Researcher: The target is a glycosyltransferase from Ligilactobacillus salivarius, possibly a single domain of it: MLPGIGEKDKLLCIIGSLTEQKNYFFMLEVMENLPDNYHLLCLGEGPLKQEIMNKIQQKKLQKKVHLLGFRKDVARVLKTIDVLVIPSLWEGFGLIAVEAMASQTPVIVSDVPGLAEVVGEAGVKCSVNDVEKFVQAIKKVVSDSEYSHKLTKLSEKQASKYDIRKMTENYLRLYKHLLE

The starting antibody Fv, numbered sequentially along each chain, is: VH: DVQLQESGPSLVKPSQTLSLTCSVTGDSITRDNWSWIRKFPGNRLEYMGYVNPFGEAGYNPSLKSRISITRDTSKNQYYLDLNSVTTEDTATYYCANPLYGYWGQGTLVTVSA VL: DIVLTQSPATLSVTPGNSVSLSCRASQSIGSFLHWYQQKSHESPRLLIKFANRLESGIPSRFSGSGSGTDFTLSINSVETEDFGMYFCQQLRTLISTFGGGTKLEIK

Predicted starting complex, target first:
């Protein structure tokens, strides 16, 4: 368990390099519009780290947004969070979405080519940079257990198309490339 | 640095299969989609297809059953096979990931008797 | 199929002047459009990603604008190295399409 986070808090996660592509600044805007018991776990390293830290302070989000750096235990993190958010401006394929679906973790994604097809009906798709739609989707997924359960059942079916034994290895290679 | 390099024949006879190899260095072909794109005489570009991180391919409908894109992850290579070629398939062939601006040098393939 | 129509087909310009190149999509593609430059005997070079995002290492005299169906590439104060072909590419679909190109040539 992370320090300062209670059992009734809601855990959101964004996983990926701290780059323009992964759209961390947009997620900060989303977090401003969510209740105080919502927390964002940011797993990654990258060139925008200092700028993101500065923006977190400017927006007074220090209690809600947590930069956790590179983590090897992504599969375990996925099983403990309420929802993975992939608000990327673009994605080639979106391997982390497959990992989350295989972990029975709900995903909310930007409606971009590649990623949209990977998640299919199992993922909640929102227009890129649509703060209101992401906020509404997050609240629904974390507060409506019947809806969340429906998504995780669809996720099992969607993820069964892939060789999940390779997903952790591919993910770690992505992180390692970003770290040199 | 990601680098792509095409290799294969520069001359193919009509009705035969055009086969090209793309060698990728600086990134793993298992992490993204990797594409074949060609440029015809007259500067028209055509997206031919891709292979995804799990080895599944998607193809331009105009090429239908003539095209096959495969890969070998142990060599970090992916391949183009274009069957039943005609002189209209004469073009410069690129392996690419255009989403990120990665392109090979291109290889001119001429189809003639 | 999403058809991209580029205009003009050829644009003649004196170095130092500014130009705009047009790309029109047959249906809305949001901001999923790239601009490429291709000089003779070279591979395409990515200039602008997703309509308006300048690619790293590209001079700031290049800019992109538009969304939906109408897109513009602008070059402020054209330099001699800018002459060549310019292509737009839509990325709204997994099987993407390219425009027919605009040739930028010296006047």
């Amino acid at each position: 368990m992370l320090p300062g986070i209670g059992e009734k808090d809601k855990l959101l996660c964004i996983i990926g390099s701290l780059t323009e592509q992964k759209n961390y600044f947009f997620m900060l805007e989303v977090m401003e519009n969510l209740p105080d018991n919502y927390h964002l776990l940011c797993l990654g390293e990258g060139p925008l780290k200092q700028e993101i830290m500065n923006k977190i302070q400017q927006k007074k989000l220090q209690k809600k947004v947590h930069l956790l750096g590179f983590r090897k235990d992504v599969a375990r993190v996925l099983k403990t969070i309420d929802v993975l958010v992939i608000p990327s401006l673009w994605e080639g394929f979106g391997l982390i979405a497959v990992e989350a679906m295989a972990s029975q973790t709900p995903v909310i994604v930007s409606d971009v080519p590649g990623l949209a097809e990977v998640v299919g009906e199992a993922g909640v798709k929102c227009s890129v940079n649509d703060v209101e739609k992401f906020v509404q989707a997050i609240k629904k997924v974390v507060s409506d257990s019947e809806y969340s359960h429906k998504l995780t059942k669809l996720s099992e079916k969607q993820a069964s198309k892939y060789d999940i034994r390779k997903m952790t290895e591919n993910y770690l290679r992505l992180y390692k490339h970003l770290l040199e | 640095d990601v680098q792509l390099q095409e290799s294969g024949p520069s001359l193919v006879k009509p009705s035969q299969t055009l086969s090209l190899t793309c060698s990728v260095t600086g990134d793993s072909i298992t992490r993204d989609n990797w594409s074949w794109i060609r440029k015809f005489p007259g500067n028209r570009l055509e997206y031919m297809g891709y292979v995804n991180p799990f080895g599944e391919a998607g193809y331009n409908p105009s090429l239908k059953s003539r095209i096959s894109i495969t890969r070998d992850t142990s060599k970090n290579q992916y391949y183009l096979d274009l069957n039943s070629v005609t002189t209209e398939d004469t073009a410069t062939y690129y392996c690419a990931n255009p989403l990120y601006g990665y392109w090979g040098q291109g290889t001119l393939v001429t189809v003639s008797a | 199929d999403i058809v991209l129509t580029q205009s003009p087909a050829t644009l003649s310009v004196t170095p130092g002047n500014s130009v705009s190149l047009s790309c029109r999509a047959s249906q809305s593609i949001g901001s999923f459009l790239h601009w490429y430059q291709q000089k003779s005997h070279e591979s395409p070079r990515l200039l602008i990603k997703f309509a308006n995002r300048l690619e790293s290492g590209i001079p700031s005299r290049f800019s992109g604008s538009g969304s939906g169906t109408d897109f513009t590439l602008s070059i402020n104060s054209v330099e001699t190295e800018d002459f060549g072909m310019y292509f737009c590419q839509q990325l709204r679909t997994l099987i993407s399409t390219f425009g027919g190109g605009t040739k930028l040539e010296i006047k």

Modeller: Every structure and binding effect discussed here is a computational prediction, not a measurement.

Researcher: The first round is VH N33D/Y100W. N33 in CDR-H1 hydrogen-bonds to the target's G92 backbone, and Y100 in CDR-H3 to its Q21. True or false: predicted binding falls below the parent sequence's.

Modeller: True, far below, and no reliable pose emerges. Aspartate loses the amide's hydrogen-bond donor and tryptophan lacks the hydroxyl, so either polar link could be broken.

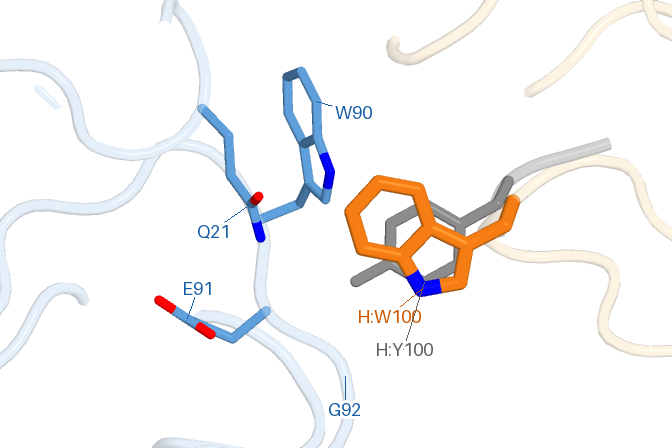
VH Y100W near target Q21 and W90, with the old side chain gray, the new one orange and target residues blue. In every panel, a dashed line is a polar contact in that particular model; the text follows the consensus of the predictions, so the two can differ.

Researcher: In CDR-H2, VH N52 rests against target F93, and VH F54 against F93, L95 and Y162. Is predicted binding stronger or weaker with N52L/F54W?

Modeller: Much weaker, with no settled placement. Tryptophan may overfill this hydrophobic patch, or leucine may disturb the loop.

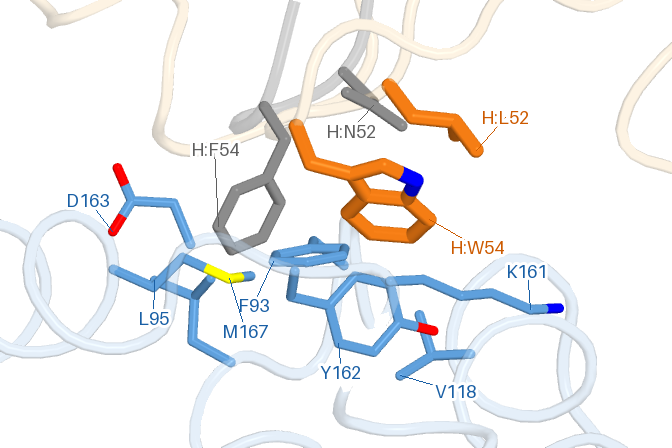
VH N52L/F54W near target F93, L95 and Y162.

Researcher: VH D27 grazes target H177, while VL F32 in CDR-L1 lies on target V112 and P113. If the binder carries VH D27R/VL F32L, does predicted binding strengthen?

Modeller: No, it weakens sharply, leaving the pose uncertain. Aromatic rings stack well on proline, which may be what leucine misses, though the charge reversal could also matter.

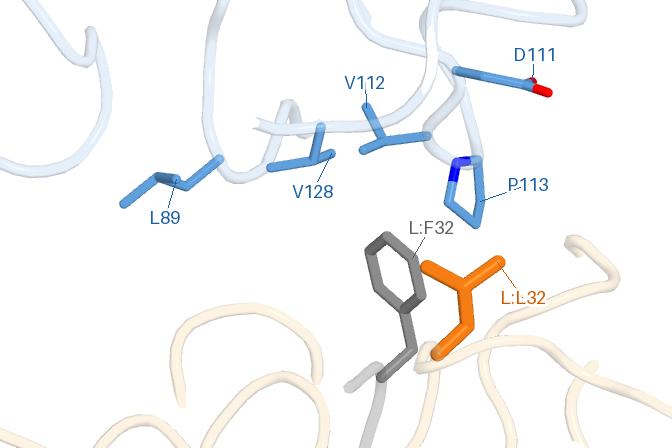
VL F32L near target V112 and P113.

Researcher: What do you expect from VH N52S/VL F50Y? N52 meets target F93, and F50 in CDR-L2 leans on target W90.

Modeller: Expect far weaker binding, without a dependable pose. Serine may leave a gap, or the added hydroxyl may fit poorly beside W90.

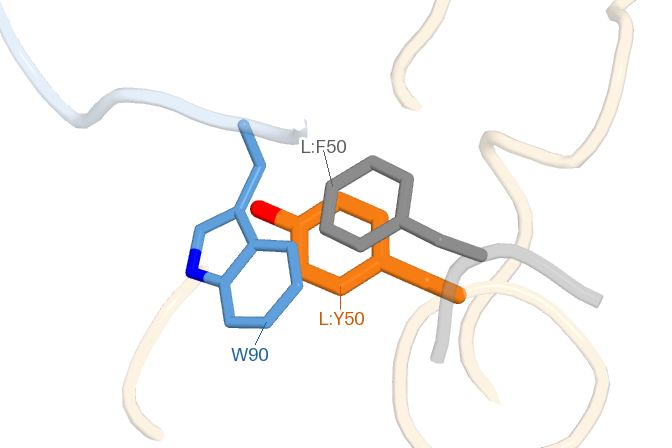
VL F50Y near target W90.

Researcher: VH R31 lies along target L174 and H177, hydrogen-bonding to the histidine, and VL F32 covers target V112 and P113. True or false: VH R31S/VL F32I is predicted to bind less well than the parent sequence.

Modeller: True, by a wide margin, and its placement is unresolved. Serine is probably too short to reach that helix, and isoleucine again removes the ring beside P113.

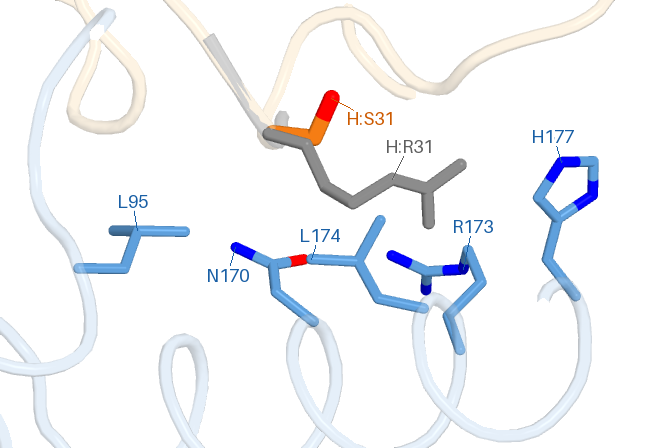
VH R31S near target L174 and H177.

Researcher: VH L99 sits against target W90, and VL R53 forms a salt bridge with target E20. Pick the word for the predicted binding of VH L99R/VL R53G: stronger or weaker?

Modeller: Weaker. R99 only brushes target W90, E91, G92 and P113, and G53 makes no lasting contact. The hydrogen bonds from VH N33 and Y100 also disappear. Losing both hydrophobic packing and a charge pair plausibly loosens the interface.

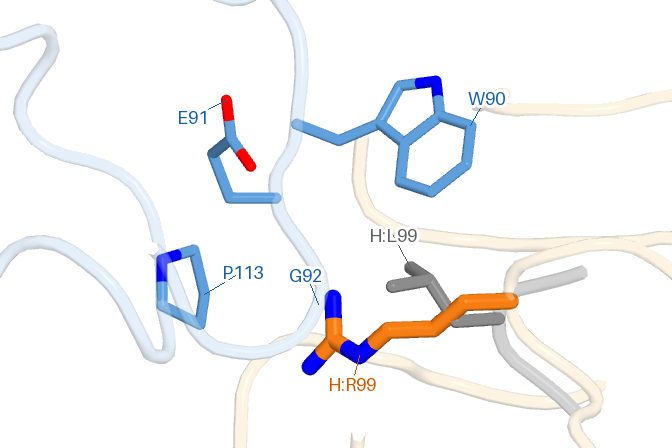
VH L99R near target W90, E91, G92 and P113.

Researcher: VH P53 nestles against target F93 and L95, while VL L91 in CDR-L3 skims target P113. Would VH P53M/VL L91Y strengthen modelled binding?

Modeller: No, it drops steeply, with no trustworthy pose. Proline's rigidity may shape CDR-H2, and tyrosine may need more room than is available.

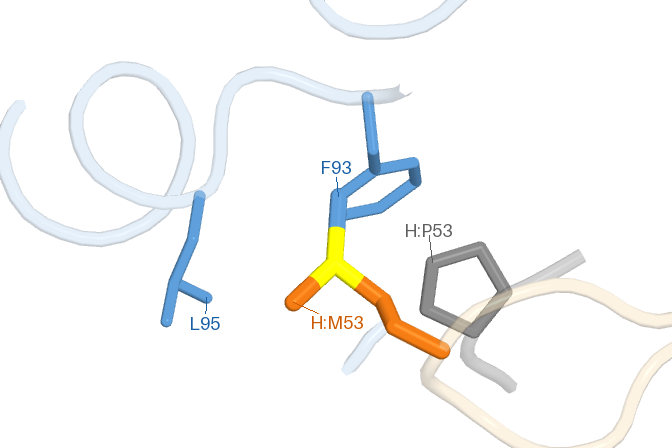
VH P53M near target F93 and L95.

Researcher: What about VH D27E/N33S, at the light contact with target H177 and the hydrogen bond to target G92?

Modeller: Expect weaker binding, again with an uncertain pose. D27E keeps its charge, so I suspect serine falls short of the G92 backbone, but the mutations are not separated.

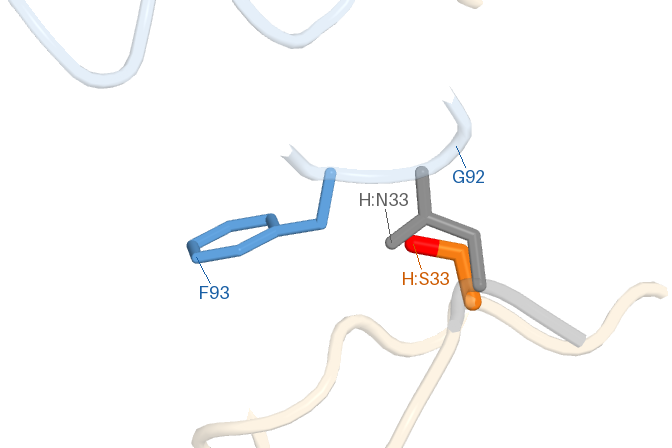
VH N33S near target G92 and F93.

Researcher: VH L99 touches target W90, and VL F32 touches target V112 and P113. True or false: VH L99I/VL F32Y lowers predicted binding.

Modeller: False, it improves, and this becomes the parent sequence. I99 contacts both W90 and G92, and Y32 keeps V112 and P113, although VH P53 loses target L95. Isoleucine's branching may suit this loop, while tyrosine preserves the ring that leucine and isoleucine lack at VL 32. Neither mutation can take sole credit.

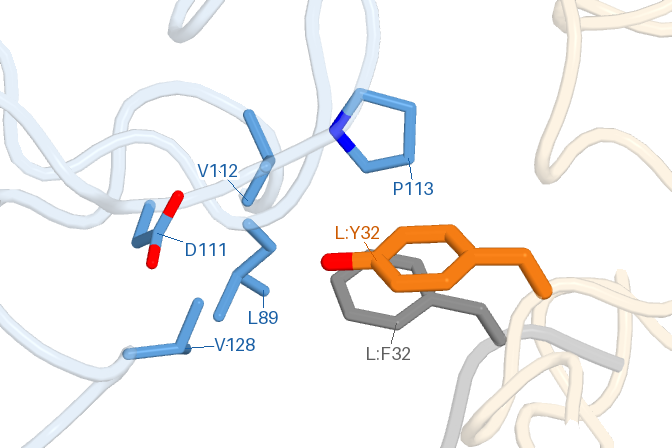
VL F32Y near target L89, V112 and P113.

Researcher: VH D32 now touches target G92 and hydrogen-bonds to the F93 backbone, while VL L91 still skims target P113. Is VH D32S/VL L91W predicted to bind more strongly or more weakly?

Modeller: Far more weakly, with no clear pose. Serine may miss the backbone bond, and tryptophan may crowd CDR-L3.

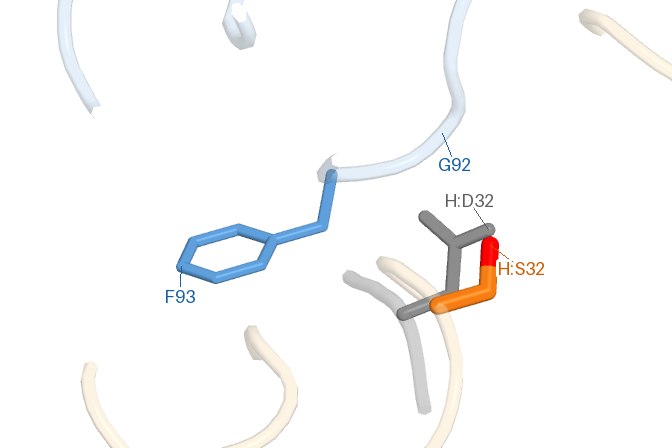
VH D32S near target G92 and F93.

Researcher: If VH D32L/P53L replaces that same aspartate and the proline against target F93, does computed binding rise?

Modeller: No, it falls heavily, and the placement is unreliable. Leucine's side chain cannot accept the backbone hydrogen bond, and losing proline may again loosen CDR-H2. A hydrophobic surface does not necessarily reward more hydrophobic bulk.

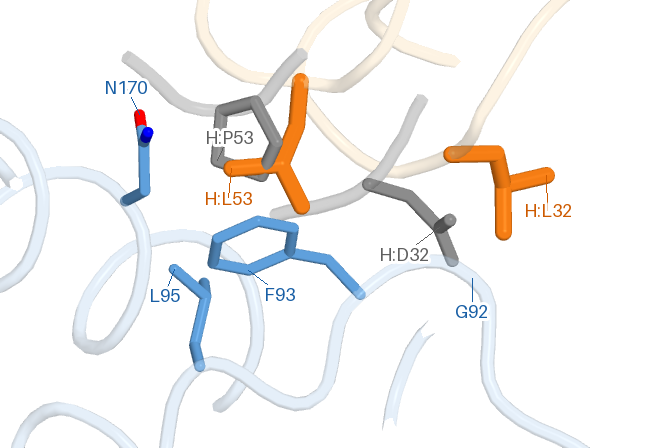
VH D32L/P53L near target G92, F93 and L95.

Researcher: VH Y100 hydrogen-bonds to target Q21 and lies against W90, and VL L91 just reaches target P113. What do you expect of VH Y100M/VL L91F?

Modeller: Expect much weaker binding, with the pose in doubt. Methionine has neither ring nor hydroxyl. Every aromatic tried at VL 91 accompanies a large drop, which suggests limited space, though each comes with another mutation.

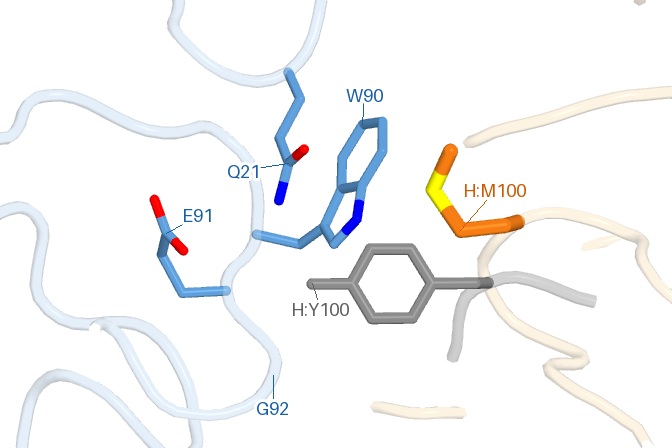
VH Y100M near target Q21 and W90.

Researcher: VH E56 in CDR-H2 only grazes target K161, and VH P98 in CDR-H3 has no consistent target contact. True or false: E56Q/P98N is predicted to bind less well than the parent sequence.

Modeller: False, it binds better in the prediction, and both mutations carry forward. Q56 hydrogen-bonds to the K161 backbone, plausibly because its amide can donate where glutamate cannot. N98 stays off the target, so the contacts don't explain any part it plays. VL R53 gains target W90, while VH I99 loses it and VH N33 loses its G92 bond.

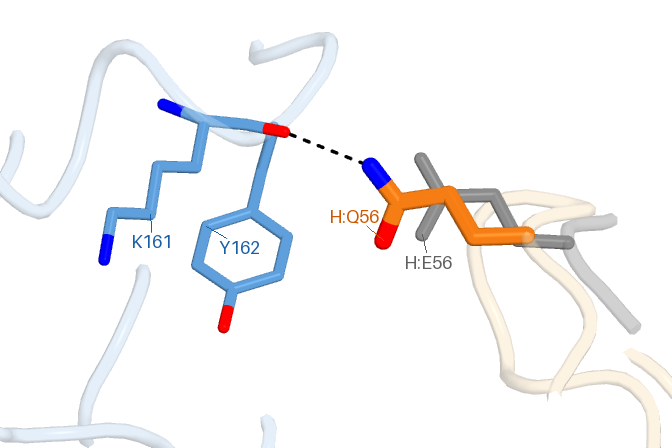
VH E56Q near target K161 and Y162.

Researcher: VH T30 hydrogen-bonds to target N170 through backbone and side chain, and VH R31 now rests on target L174. Stronger or weaker predicted binding for T30H/R31Y?

Modeller: Stronger, so both are kept. H30 hydrogen-bonds to the target's M167 backbone and leans on T168. Y31 spreads over target L95, R173, L174 and H177 and hydrogen-bonds to T168. Its broad ring and polar tip probably suit this mixed surface, though H30 may share the credit. VH N33 regains its G92 bond, VH F54 reaches target K166, and VL Y32 bonds to the target's L89 backbone, while VH D32 loses G92.

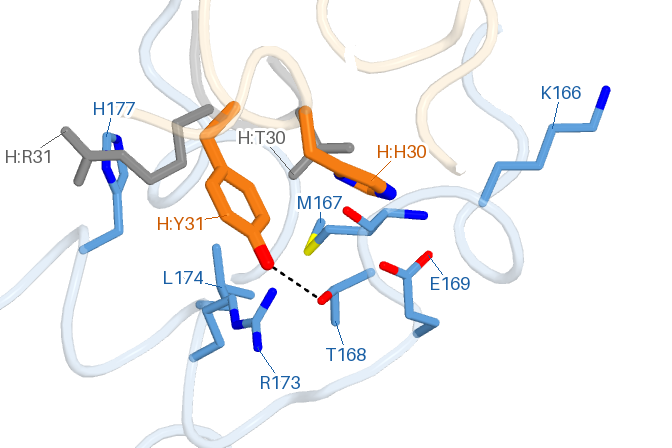
VH T30H/R31Y near target M167, T168, R173, L174 and H177.

Researcher: Which design comes out best overall?

Modeller: That one, with VH T30H/R31Y/E56Q/P98N/L99I and VL F32Y. It has a confident modelled interface and is predicted to bind far better than the start: VH: DVQLQESGPSLVKPSQTLSLTCSVTGDSIHYDNWSWIRKFPGNRLEYMGYVNPFGQAGYNPSLKSRISITRDTSKNQYYLDLNSVTTEDTATYYCANNIYGYWGQGTLVTVSA VL: DIVLTQSPATLSVTPGNSVSLSCRASQSIGSYLHWYQQKSHESPRLLIKFANRLESGIPSRFSGSGSGTDFTLSINSVETEDFGMYFCQQLRTLISTFGGGTKLEIK

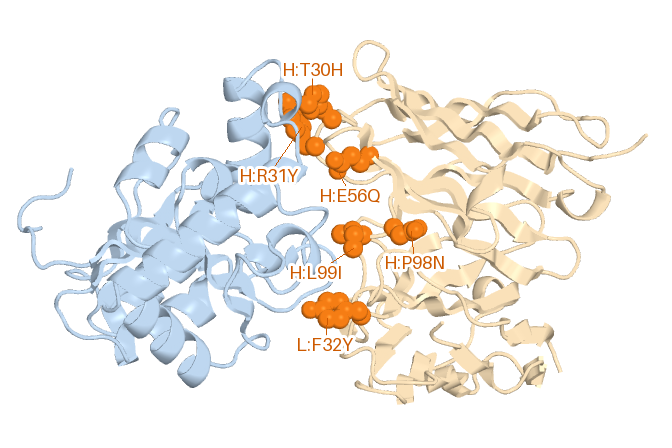
The final complex, with the target pale blue, the binder pale orange and side chains that differ from the start as orange spheres.

Researcher: What does this target want from a binder?

Modeller: The predictions favor aromatic rings on its hydrophobic patches: VH F54, flanked by N52 and P53, around target F93, L95 and Y162; VH Y31 along the R173 to H177 helix; VL F50 on W90; and VL Y32 on V112 and P113. VH 99 suits a branched hydrophobic residue beside target G92.

They also favor polar groups that reach the target's backbone, with VH H30 at M167, VH N33 at G92, VH Q56 at K161 and VL Y32 at L89. VL R53 and R92 supply positive partners for target E20 and D111.

They disfavor aromatics at VL 91, losing the ring at VL 32, shrinking VH 31, and the replacements tried for VH D32, N33, N52, P53, F54 and Y100 or VL F50 and R53. Since all mutations come in pairs, each single-position preference remains an inference.